# Tuning a minibinder against a metallo-beta-lactamase domain protein

The target was metallo-beta-lactamase domain-containing protein 1 from Acidobacteriota.

Target sequence: MAKLSWDVSVLLPGTWRGATSVLIANDRHRMVVDTGMAHEAHLLVKALEKKGVRPSDIDLVFNTHFHIDHVLNNSLFPNSAIYGSQQCYDWCRAAYADLLDEQNWEKLALKYYPETYDYERSEELMGKLRKLALRWWDPRRLGDPSQFRWVETHPLPEDLECLVTSGHVPGHVSLIIHGQDGRVVVAGDALLTRDHDEQVLTMIPVNRKLFQQDRERILSIPGRILPGHDQEFSTPRKTADTPVTQK

Starting minibinder: MTFKEILERARKEFMKAIDEYTEDDEIDDFFVLIIAIAAYYASKNGGSVEDVLKELKEIEKEVMKELKKRRS

Folding the sequences together gives this model.
Amino acid sequence: MAKLSWDVSVLLPGTWRGATSVLIANDRHRMVVDTGMAHEAHLLVKALEKKGVRPSDIDLVFNTHFHIDHVLNNSLFPNSAIYGSQQCYDWCRAAYADLLDEQNWEKLALKYYPETYDYERSEELMGKLRKLALRWWDPRRLGDPSQFRWVETHPLPEDLECLVTSGHVPGHVSLIIHGQDGRVVVAGDALLTRDHDEQVLTMIPVNRKLFQQDRERILSIPGRILPGHDQEFSTPRKTADTPVTQK
Amino acid sequence: MTFKEILERARKEFMKAIDEYTEDDEIDDFFVLIIAIAAYYASKNGGSVEDVLKELKEIEKEVMKELKKRRS
């Protein structure tokens, strides 16, 4: 008997600016996959209310990674355990700690984004990034530290798989959901948009080659794909937009 | 996308979001996105970080001016 019939509902549709947030549920669990930006809190609650779900009814959260547009409403779910990658958390927390302490912003940029920031950088630009990031990376916004469960050491519920997709940031993970209506992949930022030409809209990948490989891996999984910042689509994709090549 | 097309898209999205925001820290979140995108594409399209900062200063001025109007 299939004991886990995951129902999948989009709470916040992915857009150029906003990240996809998803409710998945079965007889035992209600999980929110990514929690959006701070200003989306009321939209998230309203979307849950349409499903008859209060924030206090959520027992699990899954974060694909810890960038601010995916985690800033984790604290709405105080009764939840929060799944995420320890590798991603440690990478992000190291960057936050360095933002508090390091005055050589070029060193910081090269340390965390070496492939993307391989050109001369302005101290002024790095100062602006520091100011804004410190305002938004308040640790209290991630939720209670005792809520965290690391996917590296804690199993997910049945019929959920974690796919390691570290091109965007170290430890980025995508979620594969084996639901009653078939497979659903919540890609996070491993696949930002449906179409190849629009792949860099909101965040810069730390490892560009791995990012492209991760995107190809996700596209090879048959089912519904929920991009980080775009509308859902099914795989295999329609080929109408693929140019015909000569032999 | 060119550097200027990315900045223009970011400007439009920011102004759209300013109507939705209720807290100043939500606006700062959007600045982080704009800065990251602009710096990356300036690097890849032959632009310079100095050009990015000039454009960001103008966007910041526009945003703060509009924010003050809406909250007055």

All structures and binding outcomes here were computed predictions, not measurements.

## 1. I35N

I35N was predicted to bind far better than the start and became the current lead. The starting binder could not be placed reliably on the target. This variant could, with N35, on the second helix, just grazing the target's L125. So light a contact does not explain so large a gain.

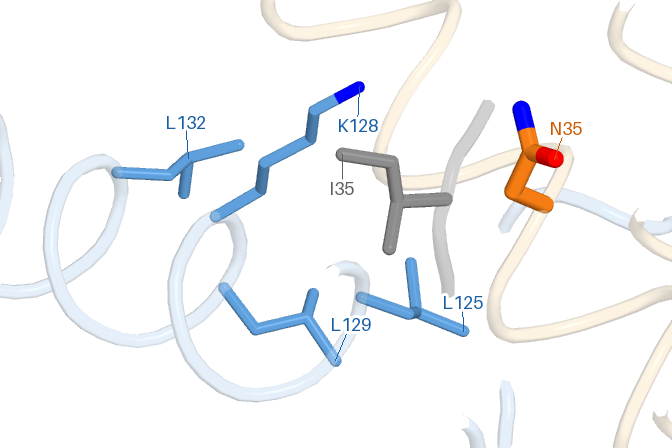
I35N, with the old side chain in gray, the new one in orange and target residues L125, K128, L129 and L132 in blue. Only one of the repeated predictions is pictured each time, with dashes for its possible hydrogen bonds; the text goes by what most predictions agree on, which may be fewer bonds.

## 2. R9H + F14D + D25E

By the model, R9H + F14D + D25E was less likely to bind than the current lead. On the first helix, position 9 switched from the target's L201 to W16, while position 14 had no stable partner either way. E25, on the second helix, gained a salt bridge to target R135. The contacts point to no clear culprit.

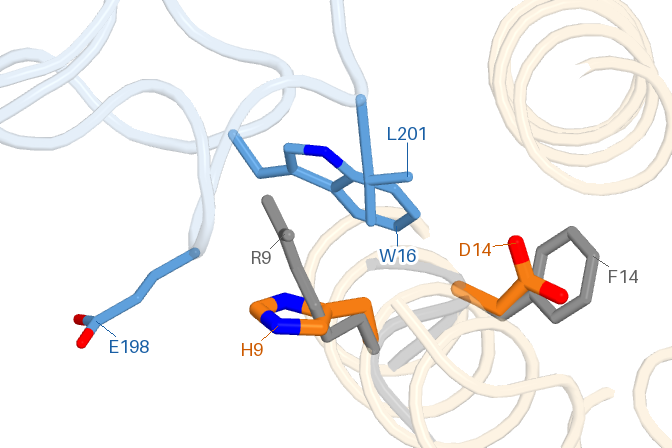
R9H and F14D near target W16, E198 and L201, with the old binder overlaid on the new pose.

## 3. E20D

E20D was predicted to bind worse. From the first helix, E20 had brushed the target's T15, R17 and H39, whereas D20 rested against H39 alone. Both side chains are acidic, so glutamate's extra reach may be what mattered.

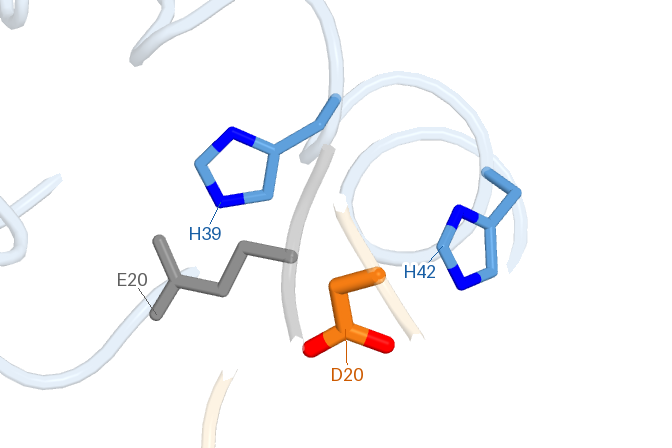
E20D near target H39 and H42, with the old binder overlaid on the new pose.

## 4. F14E + D29S + Y41R

The model made F14E + D29S + Y41R far less likely to bind, and no reliable binding position remained. F14 had lacked a stable partner, but the other two, both on the second helix, had been engaged. D29 had met the target's L132, R135 and W136, and Y41 its E198 and L201. Either loss could plausibly have unseated the binder.

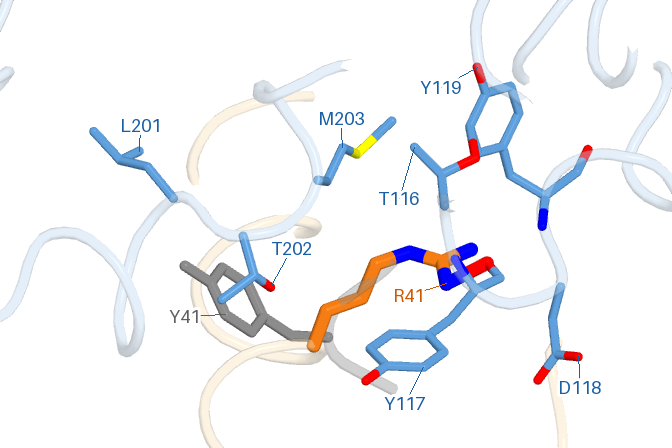
Y41R with target residues including Y119, L201 and M203.

## 5. A10I + F14Y + K57Q

Predicted binding was far worse with A10I + F14Y + K57Q. The larger I10 leaned on the target's W16, where A10 had grazed L201, and Y14 found no lasting partner. On the third helix, neutral Q57 gave up a salt bridge to target E124. The binder's F30 also left target R17, but the blame cannot be divided among the substitutions.

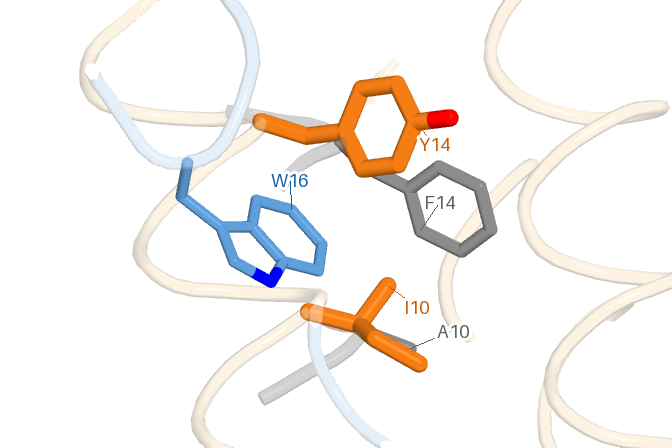
A10I and F14Y with target W16, the old binder overlaid on the new pose.

## 6. F30D + I34R + N35F

F30D + I34R + N35F, all on the second helix, was predicted to bind worse. D30 replaced packing against the target's R17 and M37 with a salt bridge to R17. R34 hydrogen-bonded to the target backbone at W16 and T202, where I34 had only skimmed R17. F35, like N35, grazed target L125. Returning a hydrophobic residue to position 35 may have outweighed the new polar contacts.

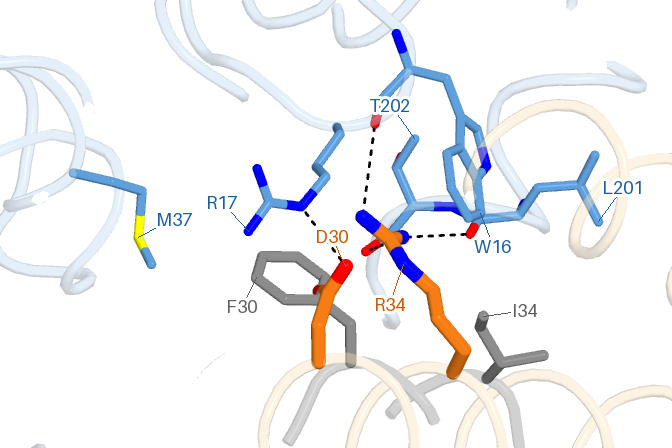
I34R and F30D with target residues including W16, R17, M37 and T202.

## 7. V32M

V32M lowered the modelled likelihood of binding. From the second helix, V32 had nestled against K128, L129 and L132 on a target helix. Methionine only brushed that helix at K128, K131, L132 and R135, and the binder shifted. The spot probably suits a compact hydrophobic side chain better than a long one.

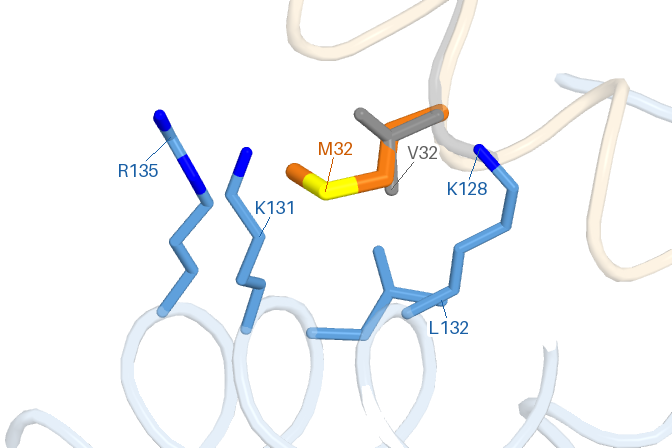
V32M near target K128, K131, L132 and R135, with the old binder overlaid on the new pose.

## 8. M1H + F30N + G47Y

M1H + F30N + G47Y was predicted to bind far better and became the current lead, with I35N retained. F30 had lain against the target's R17 and M37. N30 stayed against R17 and added a hydrogen bond, a natural pairing for an amide and arginine. In the binder's loops, H1 and Y47 gained faint contacts with target V200 and E120, respectively.

Elsewhere, the binder's Y21 reached target H42 and its D29 hydrogen-bonded to target H39, while its K57 lost the salt bridge to target E124. No single substitution can take the credit.

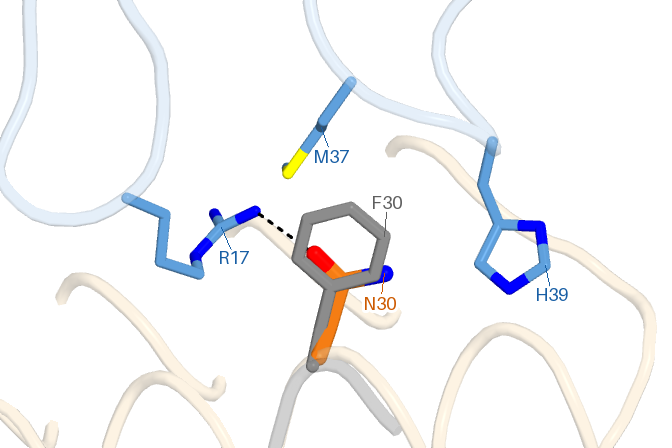
F30N near target R17, M37 and H39, with the old binder overlaid on the new pose.

## 9. E13Y + Y40L + K44G

Against the new lead, E13Y + Y40L + K44G was far less likely to bind, by the model. On the first helix, Y13 still touched the target's W16 but lost glutamate's salt bridge and backbone hydrogen bond with R17. On the second, position 40 traded target Y119 and M203 for I204, and G44 shed lysine's light contacts. The lost polar bonds may have contributed.

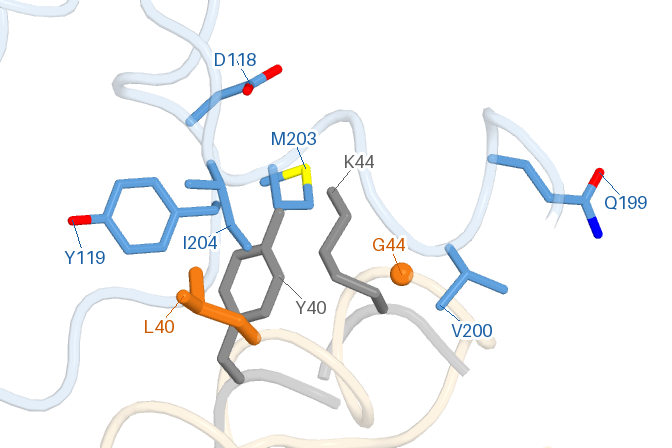
Y40L and K44G with target residues including Y119, Q199, M203 and I204.

## 10. I37S + Y40R + S43F

The prediction for I37S + Y40R + S43F was worse binding. Along the second helix, S37 gained a hydrogen bond to the target's W16 backbone but stopped touching R17. R40 only skimmed target L201 and I204, abandoning Y119 and M203. F43 lay against target E120 but, lacking serine's hydroxyl, lost the hydrogen bond to its backbone.

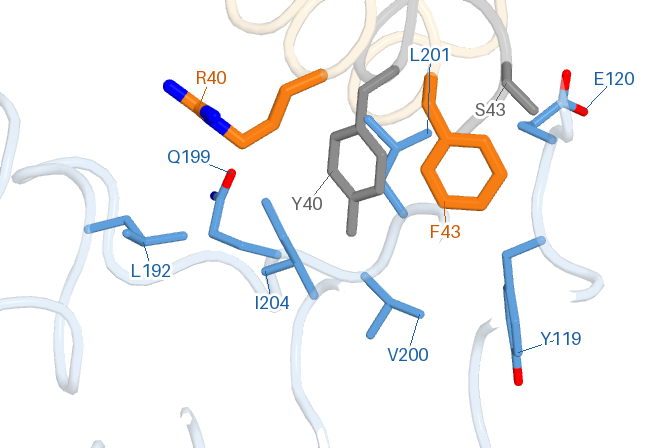
Y40R and S43F with target residues including Y119, E120, L201 and I204.

## 11. E13K + A36L + Y40T

E13K + A36L + Y40T was predicted to bind far worse. Reversing the charge at position 13 moved its salt bridge from the target's R17 to E198. L36 kept alanine's partners, target L125 and L129, while T40 met target I204 in place of Y119 and M203. The binder shifted, and its E20 also lost a salt bridge to target R17.

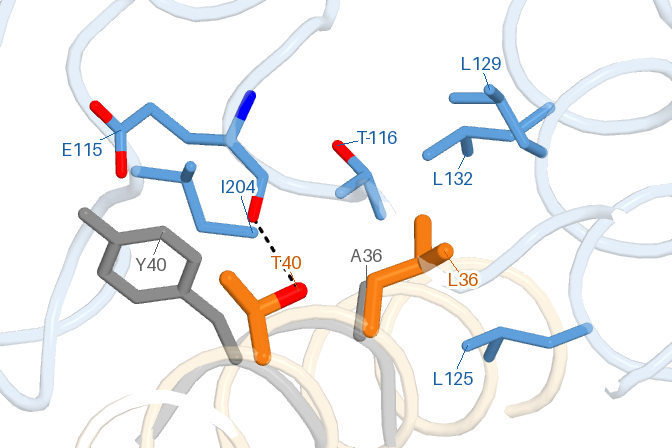
Y40T and A36L with target residues including L125, L129 and I204, the old binder overlaid on the new pose.

## 12. Y40L

On its own, Y40L was predicted to bind worse. Tyrosine had rested against the target's Y119 and M203 and hydrogen-bonded to the M203 backbone, whereas leucine reached only I204. The binder's D29 and L33 also lost packing against target W136. Position 40 seems to benefit from a ring with a hydroxyl, a combination that leucine, arginine and threonine all lack.

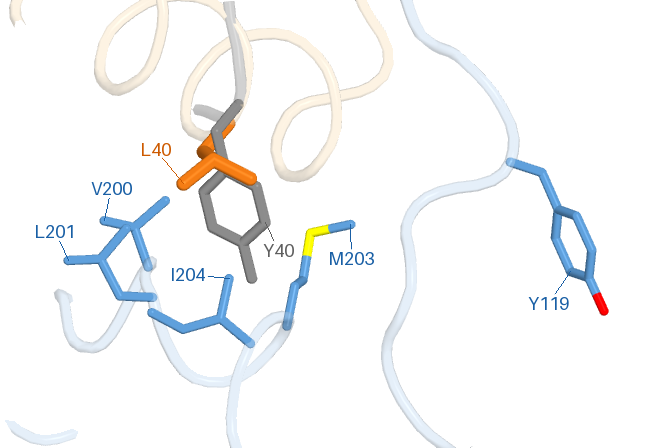
Y40L with target residues including Y119, M203 and I204.

## 13. D25E

D25E alone left the design far less likely to bind, by the model. D25 had brushed the target's H39, and the longer glutamate formed a salt bridge with R135 instead. Meanwhile, the binder's D29 lost its hydrogen bond to target H39, and its L33 left target R17 and W136. The new charge pair may have come at the expense of these neighboring contacts.

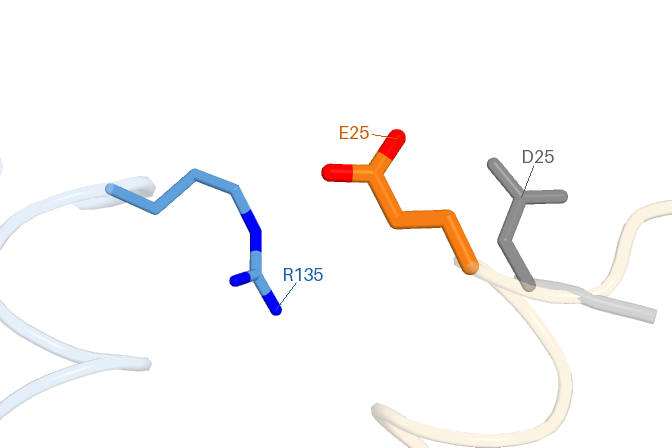
D25E with target R135.

## 14. R9K + A10V + I37A

Modelled binding was far worse for R9K + A10V + I37A. K9 stayed against the target's W16, but V10 lost alanine's contact with that ring. The smaller A37 kept target W16 and exchanged R17 for L201. The binder's Y21 also left target H42, and its E26 left target H39, suggesting that modest size changes can be felt across the interface.

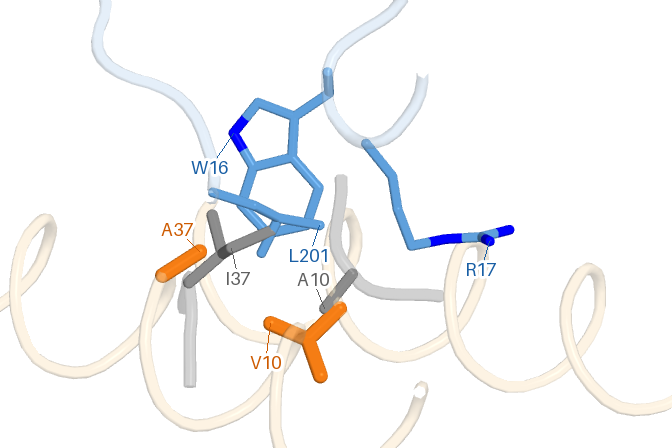
I37A and A10V with target W16, R17 and L201.

## 15. R9V + A10L + N30Q

R9V + A10L + N30Q was predicted to bind far worse. Position 9 lost the target's W16, while the bulkier L10 touched both W16 and L201. Q30 preserved the hydrogen bond to target R17 but not the packing. The binder moved, and its E13 and E20 lost their salt bridges to that arginine, which may explain part of the drop.

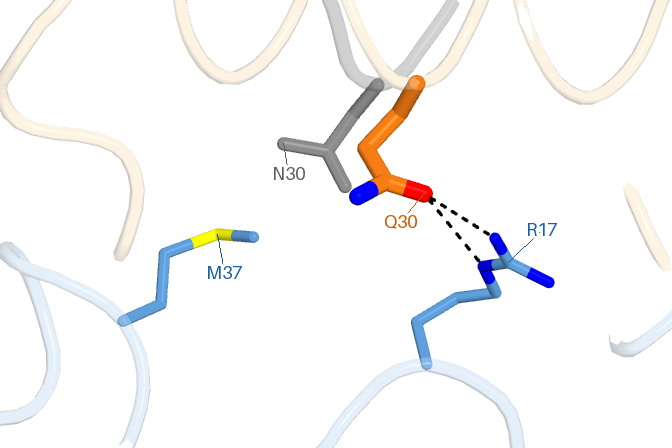
N30Q near target R17 and M37, with the old binder overlaid on the new pose.

## 16. V49N

With V49N, the model found binding far less likely. V49, on the third helix, had pressed against the target's E120 and hydrogen-bonded to it through its own backbone. N49 held no lasting contact, and the binder shifted. Valine's hydrophobic side chain may help hold that backbone in place.

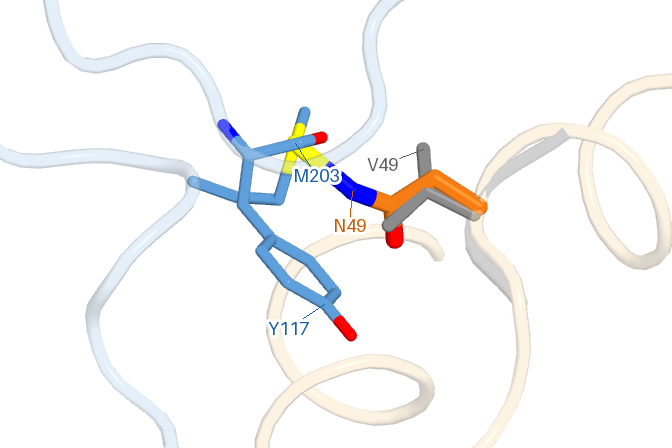
V49N with target Y117 and M203, the old binder overlaid on the new pose.

## 17. D29T + A39G + N45D

D29T + A39G + N45D gave far worse predicted binding. D29 had hydrogen-bonded to the target's H39 and W136 and formed a salt bridge with R135. Uncharged threonine merely lay against target I68 and L132 in a shifted pose. Position 39 moved its faint contact from target L125 to Y119, and position 45 lost one with Q199. The missing carboxylate is a likely cause, though it was not tested alone.

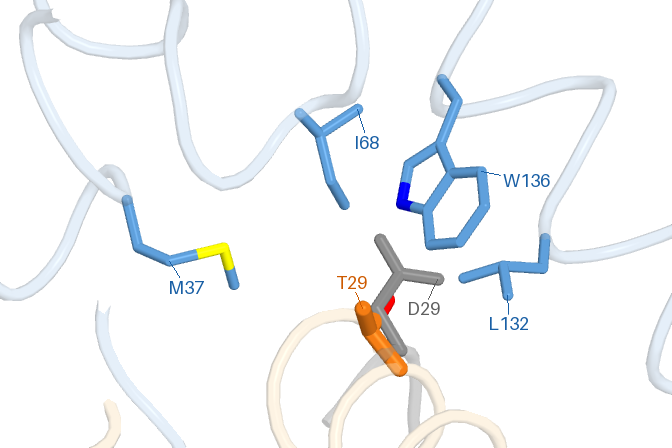
D29T near target M37, I68, L132 and W136, with the old binder overlaid on the new pose.

## 18. R9Y + D29K + Y47H

By the model, R9Y + D29K + Y47H was far less likely to bind. K29 kept only the target's L132, and its positive charge probably suited nearby R135 poorly. Positions 9 and 47 lost touch with target W16 and E120, respectively, and the binder changed position.

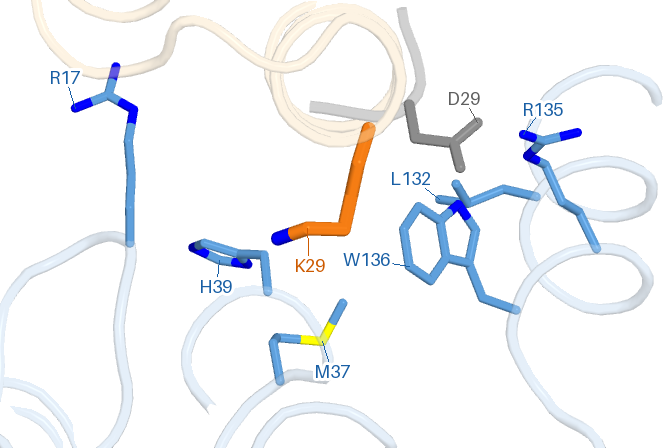
D29K with target residues including H39, L132, R135 and W136.

## The best design

The best design overall was variant 8, carrying M1H + F30N + I35N + G47Y. It was predicted to bind far better than the start, with a confidently modelled interface.

Final sequence: HTFKEILERARKEFMKAIDEYTEDDEIDDNFVLINAIAAYYASKNGYSVEDVLKELKEIEKEVMKELKKRRS

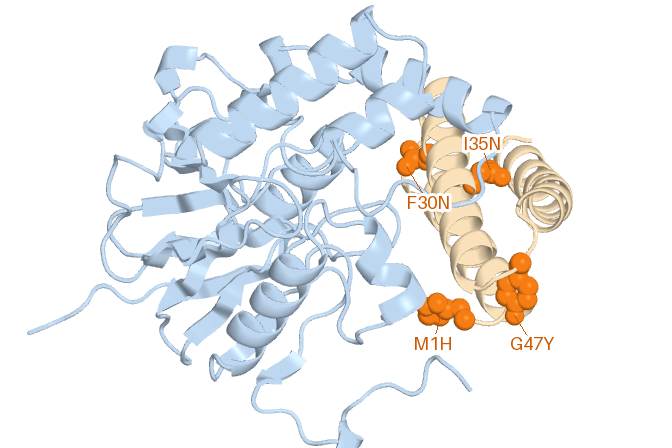
The final complex, with the target in pale blue, the binder in pale orange and side chains that differ from the start as orange spheres.

## What this target wants from a binder

The predictions favored surrounding the target's R17 with acidic E13 and E20 and the amide of N30, while the binder's R9, A10, I37 and Y41 covered target W16. They also favored aspartate at binder position 29, linking the target's H39, R135 and W136. Apart from E20, the evidence for these residues came from combined substitutions.

Along the target helix from L125 to W136, the favored binder offered compact V32 and A36, hydrophobic L33 and polar asparagine rather than isoleucine at 35. Tyrosine at 40 suited target Y119 and M203, while the binder's S43 hydroxyl and hydrophobic V49 engaged target E120.

The predictions argued against lengthening binder residues 25 or 32, shortening 20, replacing Y40 or putting asparagine at 49. A new salt bridge was no guarantee, either: those from binder position 25 to target R135 and from binder K57 to target E124 repeatedly appeared in variants predicted to bind worse.